Side chain by side chain: a minibinder against a Pseudomonas DUF6756 protein

The target is a DUF6756 family protein from Pseudomonas.

Target sequence: MKSEVTMHLNFLTFAEEISQALDKQQLSRVEPTHKKEILSKIQSTFIKGNPRAWWTSLRPKPNIQNFDDNTGYLHLCELAPKPLEDVWLIADEDNEEKLLFSLPFKNIISILDDCRHFEYYIVDKQLSWMIAENDHGDLIFCSAPETKSD

Starting binder sequence: MPRTEEDYREAQERLRRLLESEAAEPRPGEDPAEFVRRLARRTRSSRRIVRALRDAAEREGLTPEEIVEIVIEIFAQ

A model of the two together, with the target as the first chain:
């Protein structure tokens, strides 16, 4: 009994890891069929040009907080306190196609908790705000550009 | 499903080789938290595991060498 040890090594691919985390929360791991259109609208709203890492070229002026221990994600519910509303979660691992999921905001911390560190974006479905976390521990918030200055 | 003794031994050896690589050694001037983060990326450790290791390292005042020993015990078990 004491000689049996649970292995904690992670052999899952990135996509498998996220899918497993979603399953654990009883959430859909199926990406939307119109994924490209959704990503295109998000990019045109929040991002200048077509950068490899979206966070490097934000249209709106961002509010940035740095967490050198990468714990910024634990504060996500404080930034967008509508925990029952569905949002877009975008997972962006280098040299991979972005993954796109729909899930309630309140579940995101648990998803990220069970996954390896990766850069991500969280966008409300009305495209009014975006949150990002980069590999430098920056937790980034920006609002969509307004058509008038007031 | 429980893993076999052979599966465990193979995982230990793979982890040992990964941790013995130059990328797994502390860099000059690197603080323990930064070392844990870099090592966790190489081992594909979850954020939950990384946070637990960092908290333990800070609570116990662990050196980078002691952190490596803990990582070996955790991931080779």
């Amino acid at each position: 009994m004491k000689s049996e040890v649970t292995m904690h090594l992670n052999f899952l691919t990135f996509a498998e890891e996220i899918s497993q985390a979603l399953d654990k929360q009883q959430l859909s791991r199926v990406e939307p069929t119109h994924k490209k259109e959704i990503l295109s609208k998000i990019q045109s709203t929040f991002i200048k040009g077509n950068p490899r890492a979206w966070w490097t070229s934000l249209r709106p002026k961002p509010n940035i907080q740095n967490f050198d221990d990468n714990t910024g994600y634990l504060h996500l519910c404080e930034l967008a306190p509508k925990p029952l509303e569905d949002v877009w979660l975008i997972a962006d691992e280098d040299n991979e196609e972005k993954l796109l999921f729909s899930l309630p905001f309140k579940n995101i911390i648990s998803i990220l908790d069970d996954c390896r560190h990766f850069e991500y974006y969280i966008v409300d479905k009305q495209l009014s705000w975006m949150i990002a976390e980069n590999d430098h521990g920056d937790l980034i918030f920006c609002s969509a550009p307004e058509t008038k200055s007031d | 499903m429980p893993r076999t003794e052979e599966d465990y031994r193979e995982a230990q050896e793979r982890l040992r080789r990964l941790l013995e690589s130059e990328a797994a050694e502390p860099r000059p001037g690197e603080d323990p938290a930064e070392f844990v983060r870099r090592l966790a990326r190489r081992t594909r450790s979850s954020r939950r595991i990384v946070r637990a290791l960092r908290d333990a390292a800070e609570r116990e005042g662990l050196t980078p060498e002691e952190i490596v020993e803990i990582v070996i015990e955790i991931f080779a078990q």

All structures and changes in binding described here are computed, and none has been checked by measurement.

1. A76S is predicted to weaken binding. Binder A76, in helix 4, only grazes target M7, and the serine variant cannot be placed reliably on the target. So light a contact does not explain the loss. The starting design remains the reference, against which the next candidate is compared.

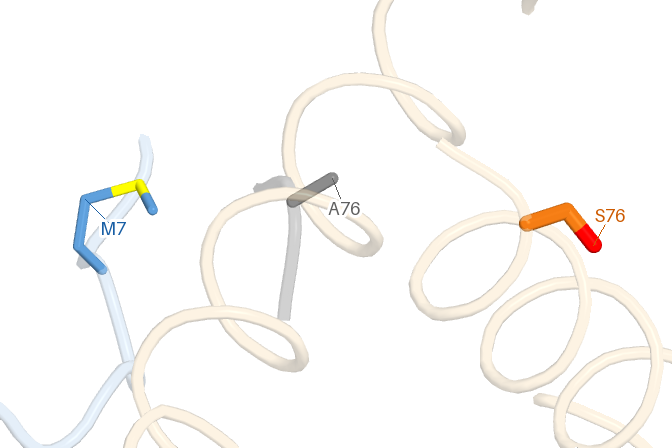
A76S laid onto the earlier design's pose near target M7, with the old side chain gray, the new one orange and target residues blue. Each close-up shows one of several predicted models, with close polar atoms joined by dashes; the discussion ignores those that don't recur across predictions.

2. The S45L candidate has far stronger predicted binding than the reference. At this binder loop position, serine and leucine both just brush target C115, R116 and H117, so direct contacts do not explain the gain. Leucine may instead help shape the loop. This candidate becomes the reference.

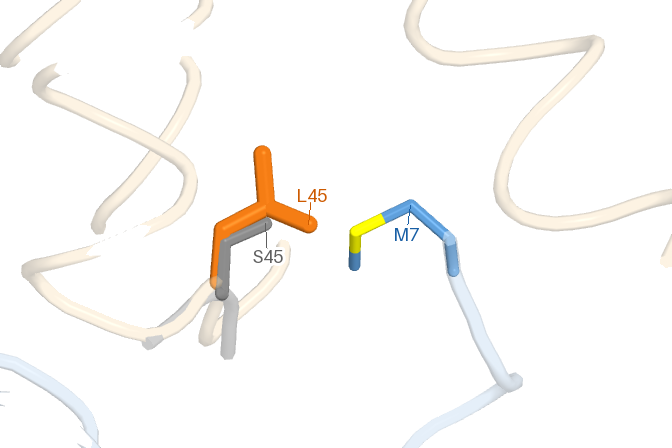
S45L, shown with target M7.

3. Were the binder to take on I49K, no real change in binding would be expected. Neither side chain at this helix 3 position keeps contact with the target. The pose shifts, at no apparent cost: binder R3 leaves target F11, and binder R41 loses its hydrogen bond to the target's D135 backbone. I49 stays.

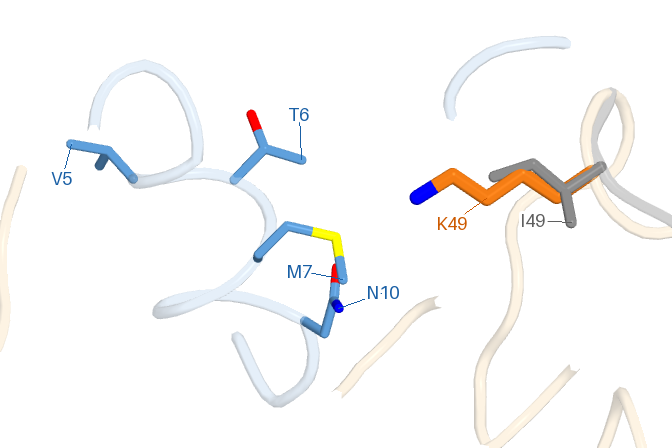
I49K, with target V5, T6, M7 and N10.

4. With S46K, predicted binding holds steady. Loop residue S46 of the binder rests against target D114 and C115. Lysine keeps that packing, adding salt bridges to target E17 and D114 and a hydrogen bond to the D114 backbone. However, it sits near the target's positive K24, and in the shifted pose binder R48 loses its salt bridge to target D113. These effects may cancel. S46 stays.

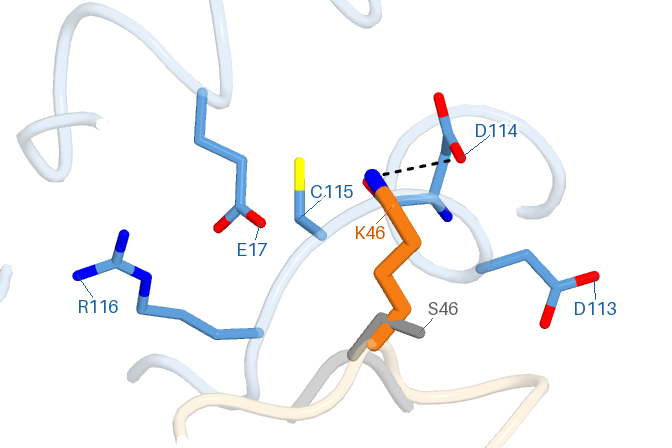
S46K, with target E17, D113, D114, C115 and R116.

5. By the model's reckoning, the I74W candidate binds about as well as the reference. Binder I74, in helix 4, has no lasting target contact, and even tryptophan only skims target M7. The extra hydrophobic surface seems to find little to cover, and the mutation is not kept.

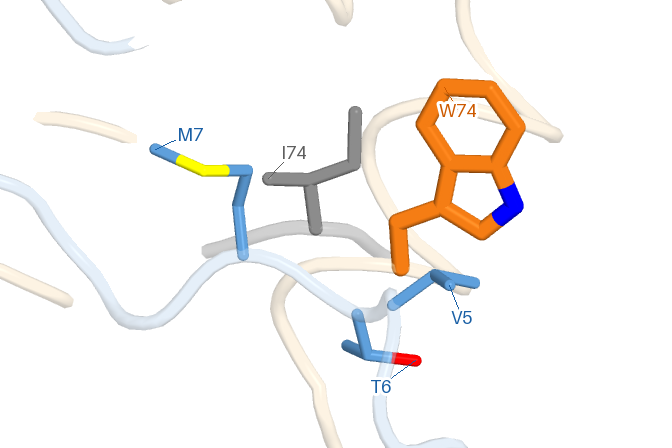
I74W, with target V5, T6 and M7.

6. R51Y greatly weakens predicted binding. From helix 3, binder R51 hydrogen-bonds to target Y73, lies against L74 and forms a salt bridge with D113. Tyrosine instead meets target N70, T71 and Y73, hydrogen-bonding to the N70 backbone. Among other changes as the pose moves, binder R48 also loses its bridge to target D113. Losing this charge pairing is a likely cause, and R51 stays.

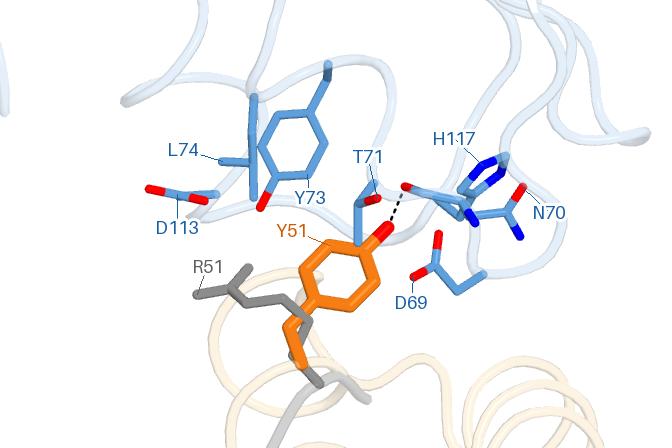
R51Y, with target residues including N70, T71, Y73, L74 and D113.

7. For the R47W candidate, computed binding is far weaker than the reference's. Binder R47, in helix 3, nestles among target Y73, L112, D113 and H117. It pairs backbone to backbone with target C115, hydrogen-bonds to the F118 backbone and forms a salt bridge with E133. The variant has no dependable pose, plausibly because a rigid, neutral ring cannot supply arginine's reach and charge. R47 stays.

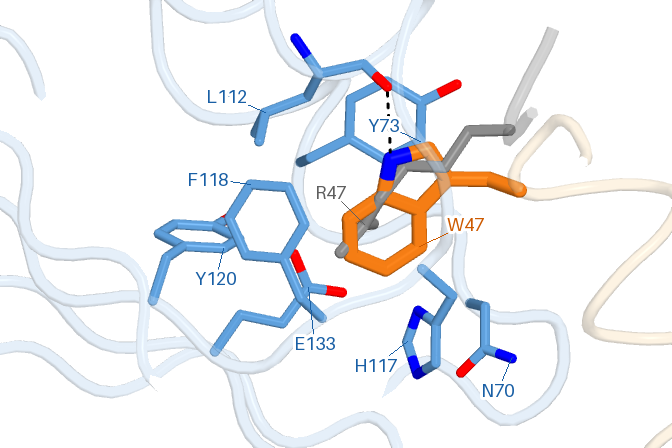
R47W, with target residues including Y73, L112, H117, F118 and E133.

8. Were the binder to take on L45V, the predicted result would be weaker binding. Valine makes the same glancing contacts with target C115, R116 and H117, but the pose shifts and binder R3 parts from target F11. The shorter, beta-branched side chain may support the loop less well. L45 stays.

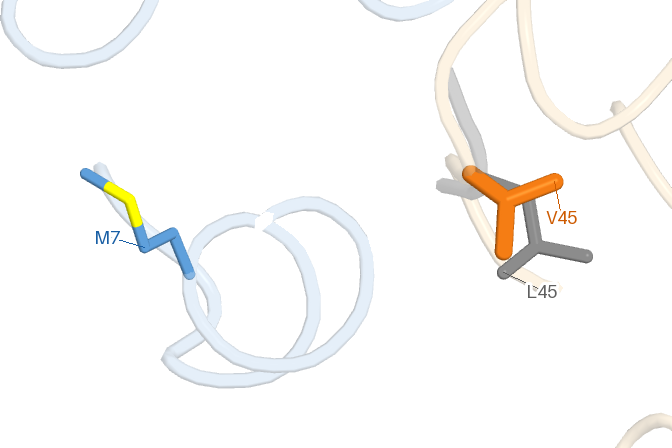
L45V, shown with target M7.

9. With S46F, predicted binding deteriorates sharply. Serine fits against target D114 and C115, whereas the phenylalanine variant cannot be positioned with confidence. Since lysine is tolerated in this loop, length alone is an unlikely cause; a rigid, nonpolar ring may suit the acidic surroundings poorly. The reference keeps S46.

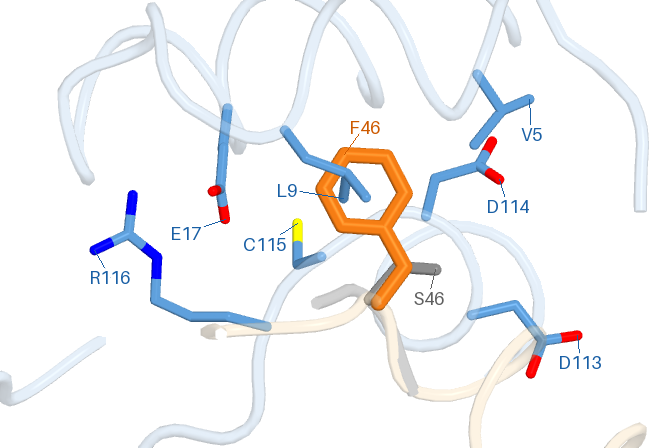
S46F, with target residues including E17, D114 and C115.

10. The model rates the D7Y candidate about level with the reference. Binder D7, in helix 1, leans on target F11, which the tyrosine hardly reaches. The pose adjusts and binder F75 loses contact with target L9. Placing one aromatic residue near another does not guarantee packing, and D7 stays.

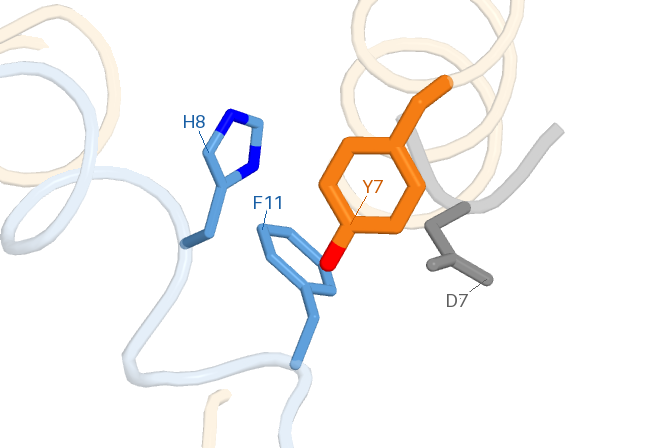
D7Y, with target H8 and F11.

11. L45Y is predicted to weaken binding greatly. The pose changes, and the binder's loop residue trades light contact with target C115, R116 and H117 for packing against L9. Tyrosine may be too bulky to hold the loop as leucine does, while serine and valine may be too small. L45 stays.

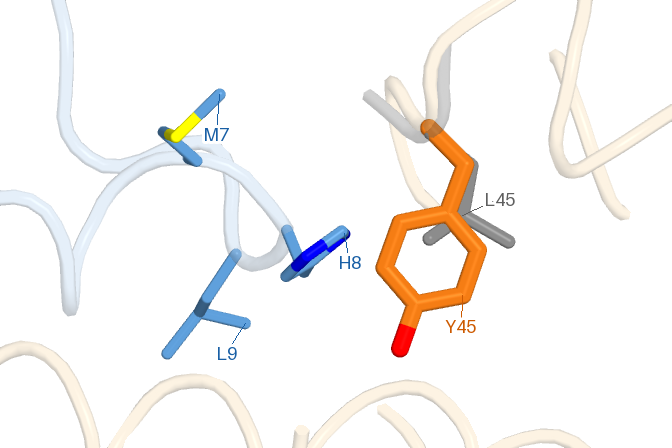
L45Y, with target M7, H8 and L9.

12. The R48K candidate's modelled binding is on par with the reference's. In helix 3, lysine preserves arginine's packing and backbone hydrogen bond with target D113, its salt bridge to D114 and its closeness to the like-charged K24. The bridge to target D113 goes, as does binder R41's hydrogen bond to target D135 in the shifted pose. Either positive side chain appears adequate, and R48 stays.

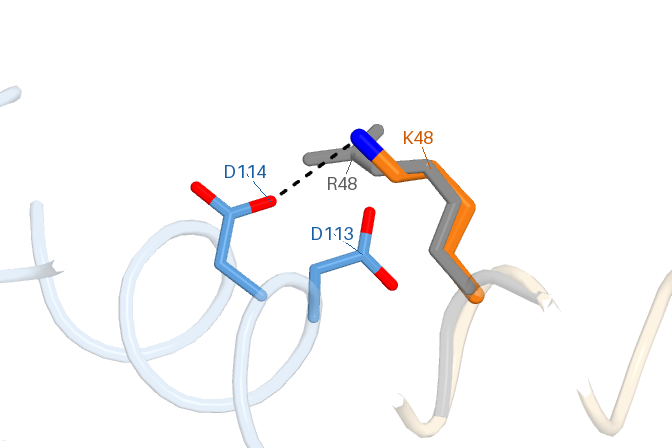
R48K, with target D113 and D114.

13. Giving the binder R41G would be expected to reduce binding. Binder R41, in helix 2, forms a salt bridge with target D135 and hydrogen-bonds to its backbone. Glycine keeps neither, and binder R3 leaves target F11 as the pose moves. The lost charge pair probably matters, and glycine may also loosen the helix. R41 stays.

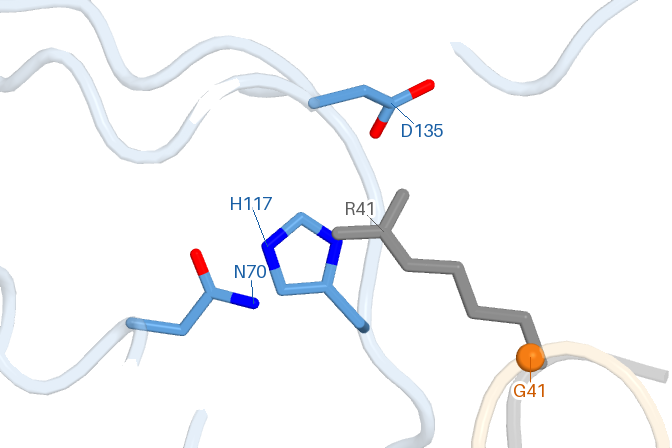
R41G, with target N70, H117 and D135.

14. With R44M, computed binding falls below the reference's. Binder R44, in the loop, lies against target R116 despite their like charges. Methionine keeps that contact and adds target N10, while the pose shifts and binder R3 leaves target F11. Removing an apparent repulsion does not help, and the contacts do not clearly say why. R44 stays.

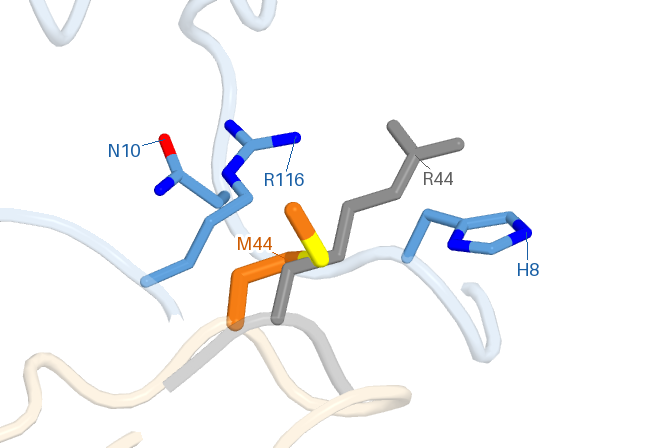
R44M, with target H8, N10 and R116.

15. By the model's reckoning, the F75R candidate is a stronger binder than the reference. In helix 4, phenylalanine sits against target L9, whereas arginine hydrogen-bonds with N10 and lies along F11. In the new pose, binder R44 gains contact with target F11 as binder R3 loses it, and binder R41 loses its hydrogen bond to target D135. The gain may reflect this whole rearrangement. This candidate becomes the reference.

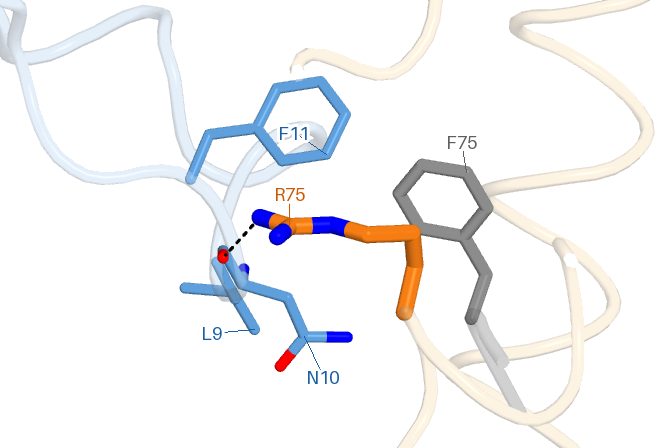
F75R, with target L9, N10 and F11.

16. A76S, now alongside R75 in the binder, leaves predicted binding essentially unchanged. The alanine grazes target N10, and serine makes no lasting contact. The contrast with candidate 1 suggests that a mutation's effect depends on its neighbours and the pose. A76 stays.

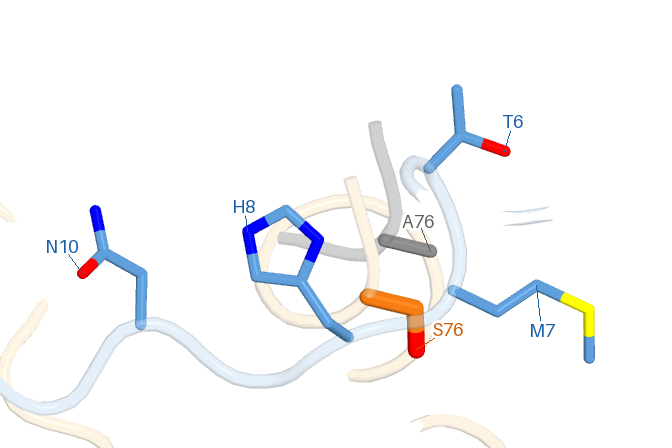
A76S, with target T6, M7, H8 and N10.

17. For the R37E candidate, predicted binding is stronger than the reference's. Binder R37, in helix 2, hydrogen-bonds to the backbone of target D68; glutamate bonds to target N70 instead. Its carboxylate may be a good acceptor for that asparagine's amide, though the exchange alone does not establish the cause. E37 joins the reference.

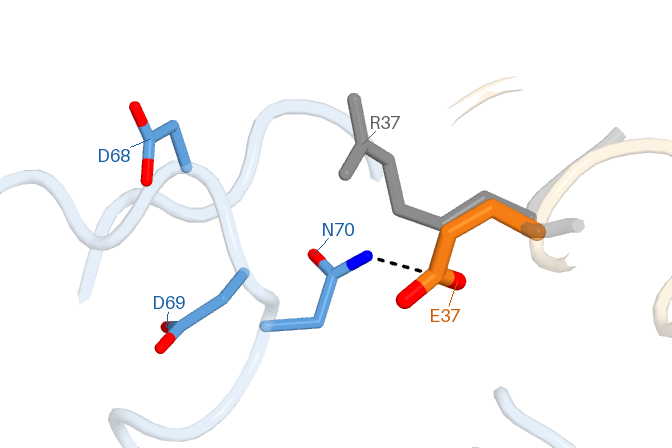
R37E, with target D68, D69 and N70.

18. Were the binder to take on R75L, predicted binding would stay about the same. In the current reference, binder R75 rests on target F11 without the earlier hydrogen bonds to N10. Leucine, in a shifted pose, only brushes target T6, M7 and H8. Arginine's particular contacts thus seem dispensable, although R75 stays.

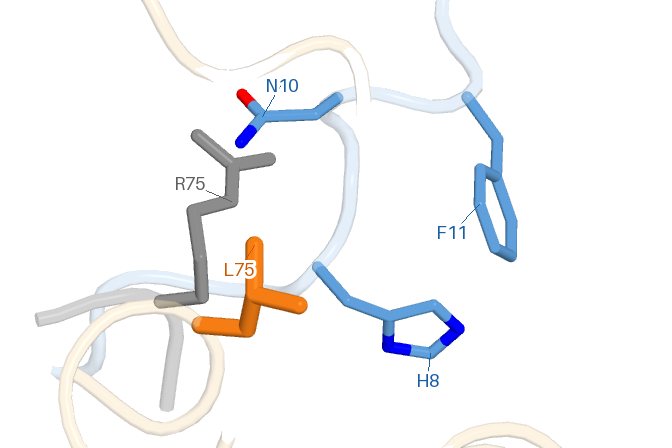
R75L, with target H8, N10 and F11.

19. With R42I, predicted binding improves over the reference. Both side chains at this helix 2 position scarcely reach target F11, but binder L18, in helix 1, now settles against target L9. The benefit may be indirect, with isoleucine adjusting how the binder's helices sit together. I42 is carried forward.

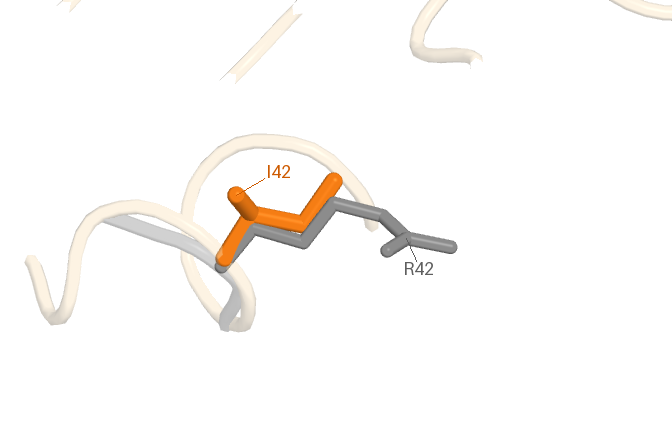
R42I, with no target residue near enough to be drawn.

The best design overall is candidate 19, which combines R37E, R42I, S45L and F75R. Its predicted binding is far stronger than the starting design's, and its interface is modelled with confidence.

Final binder sequence: MPRTEEDYREAQERLRRLLESEAAEPRPGEDPAEFVERLARITRLSRRIVRALRDAAEREGLTPEEIVEIVIEIRAQ

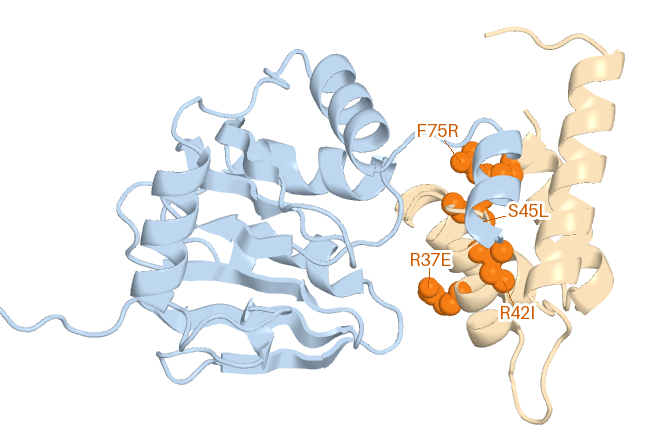
The final complex, with the target pale blue, the binder pale orange and side chains that differ from the start as orange spheres.

The predictions favor a binder whose helix 3 presents positive side chains to the target's acidic residues: arginine at 47 for target E133, arginine at 51 for target D113, and arginine or lysine at 48 for target D114. In helix 2, they favor arginine at 41 facing target D135 and glutamate at 37 facing target N70. In the binder's loop, they prefer arginine to methionine at 44 and accept serine or lysine at 46.

They also favor leucine at binder position 45 and isoleucine at 42, although neither makes much target contact, and arginine or leucine at 75. In the final model, binder L15 and L18 cover the target's hydrophobic L9 and F11, though no candidate mutates those leucines.

Above all, the predictions argue against the aromatic replacements tried at binder positions 45, 46, 47 and 51, and less strongly against glycine at 41 and valine at 45. The mutations tried at the peripheral positions 7, 49, 74 and 76 offer no predicted gain.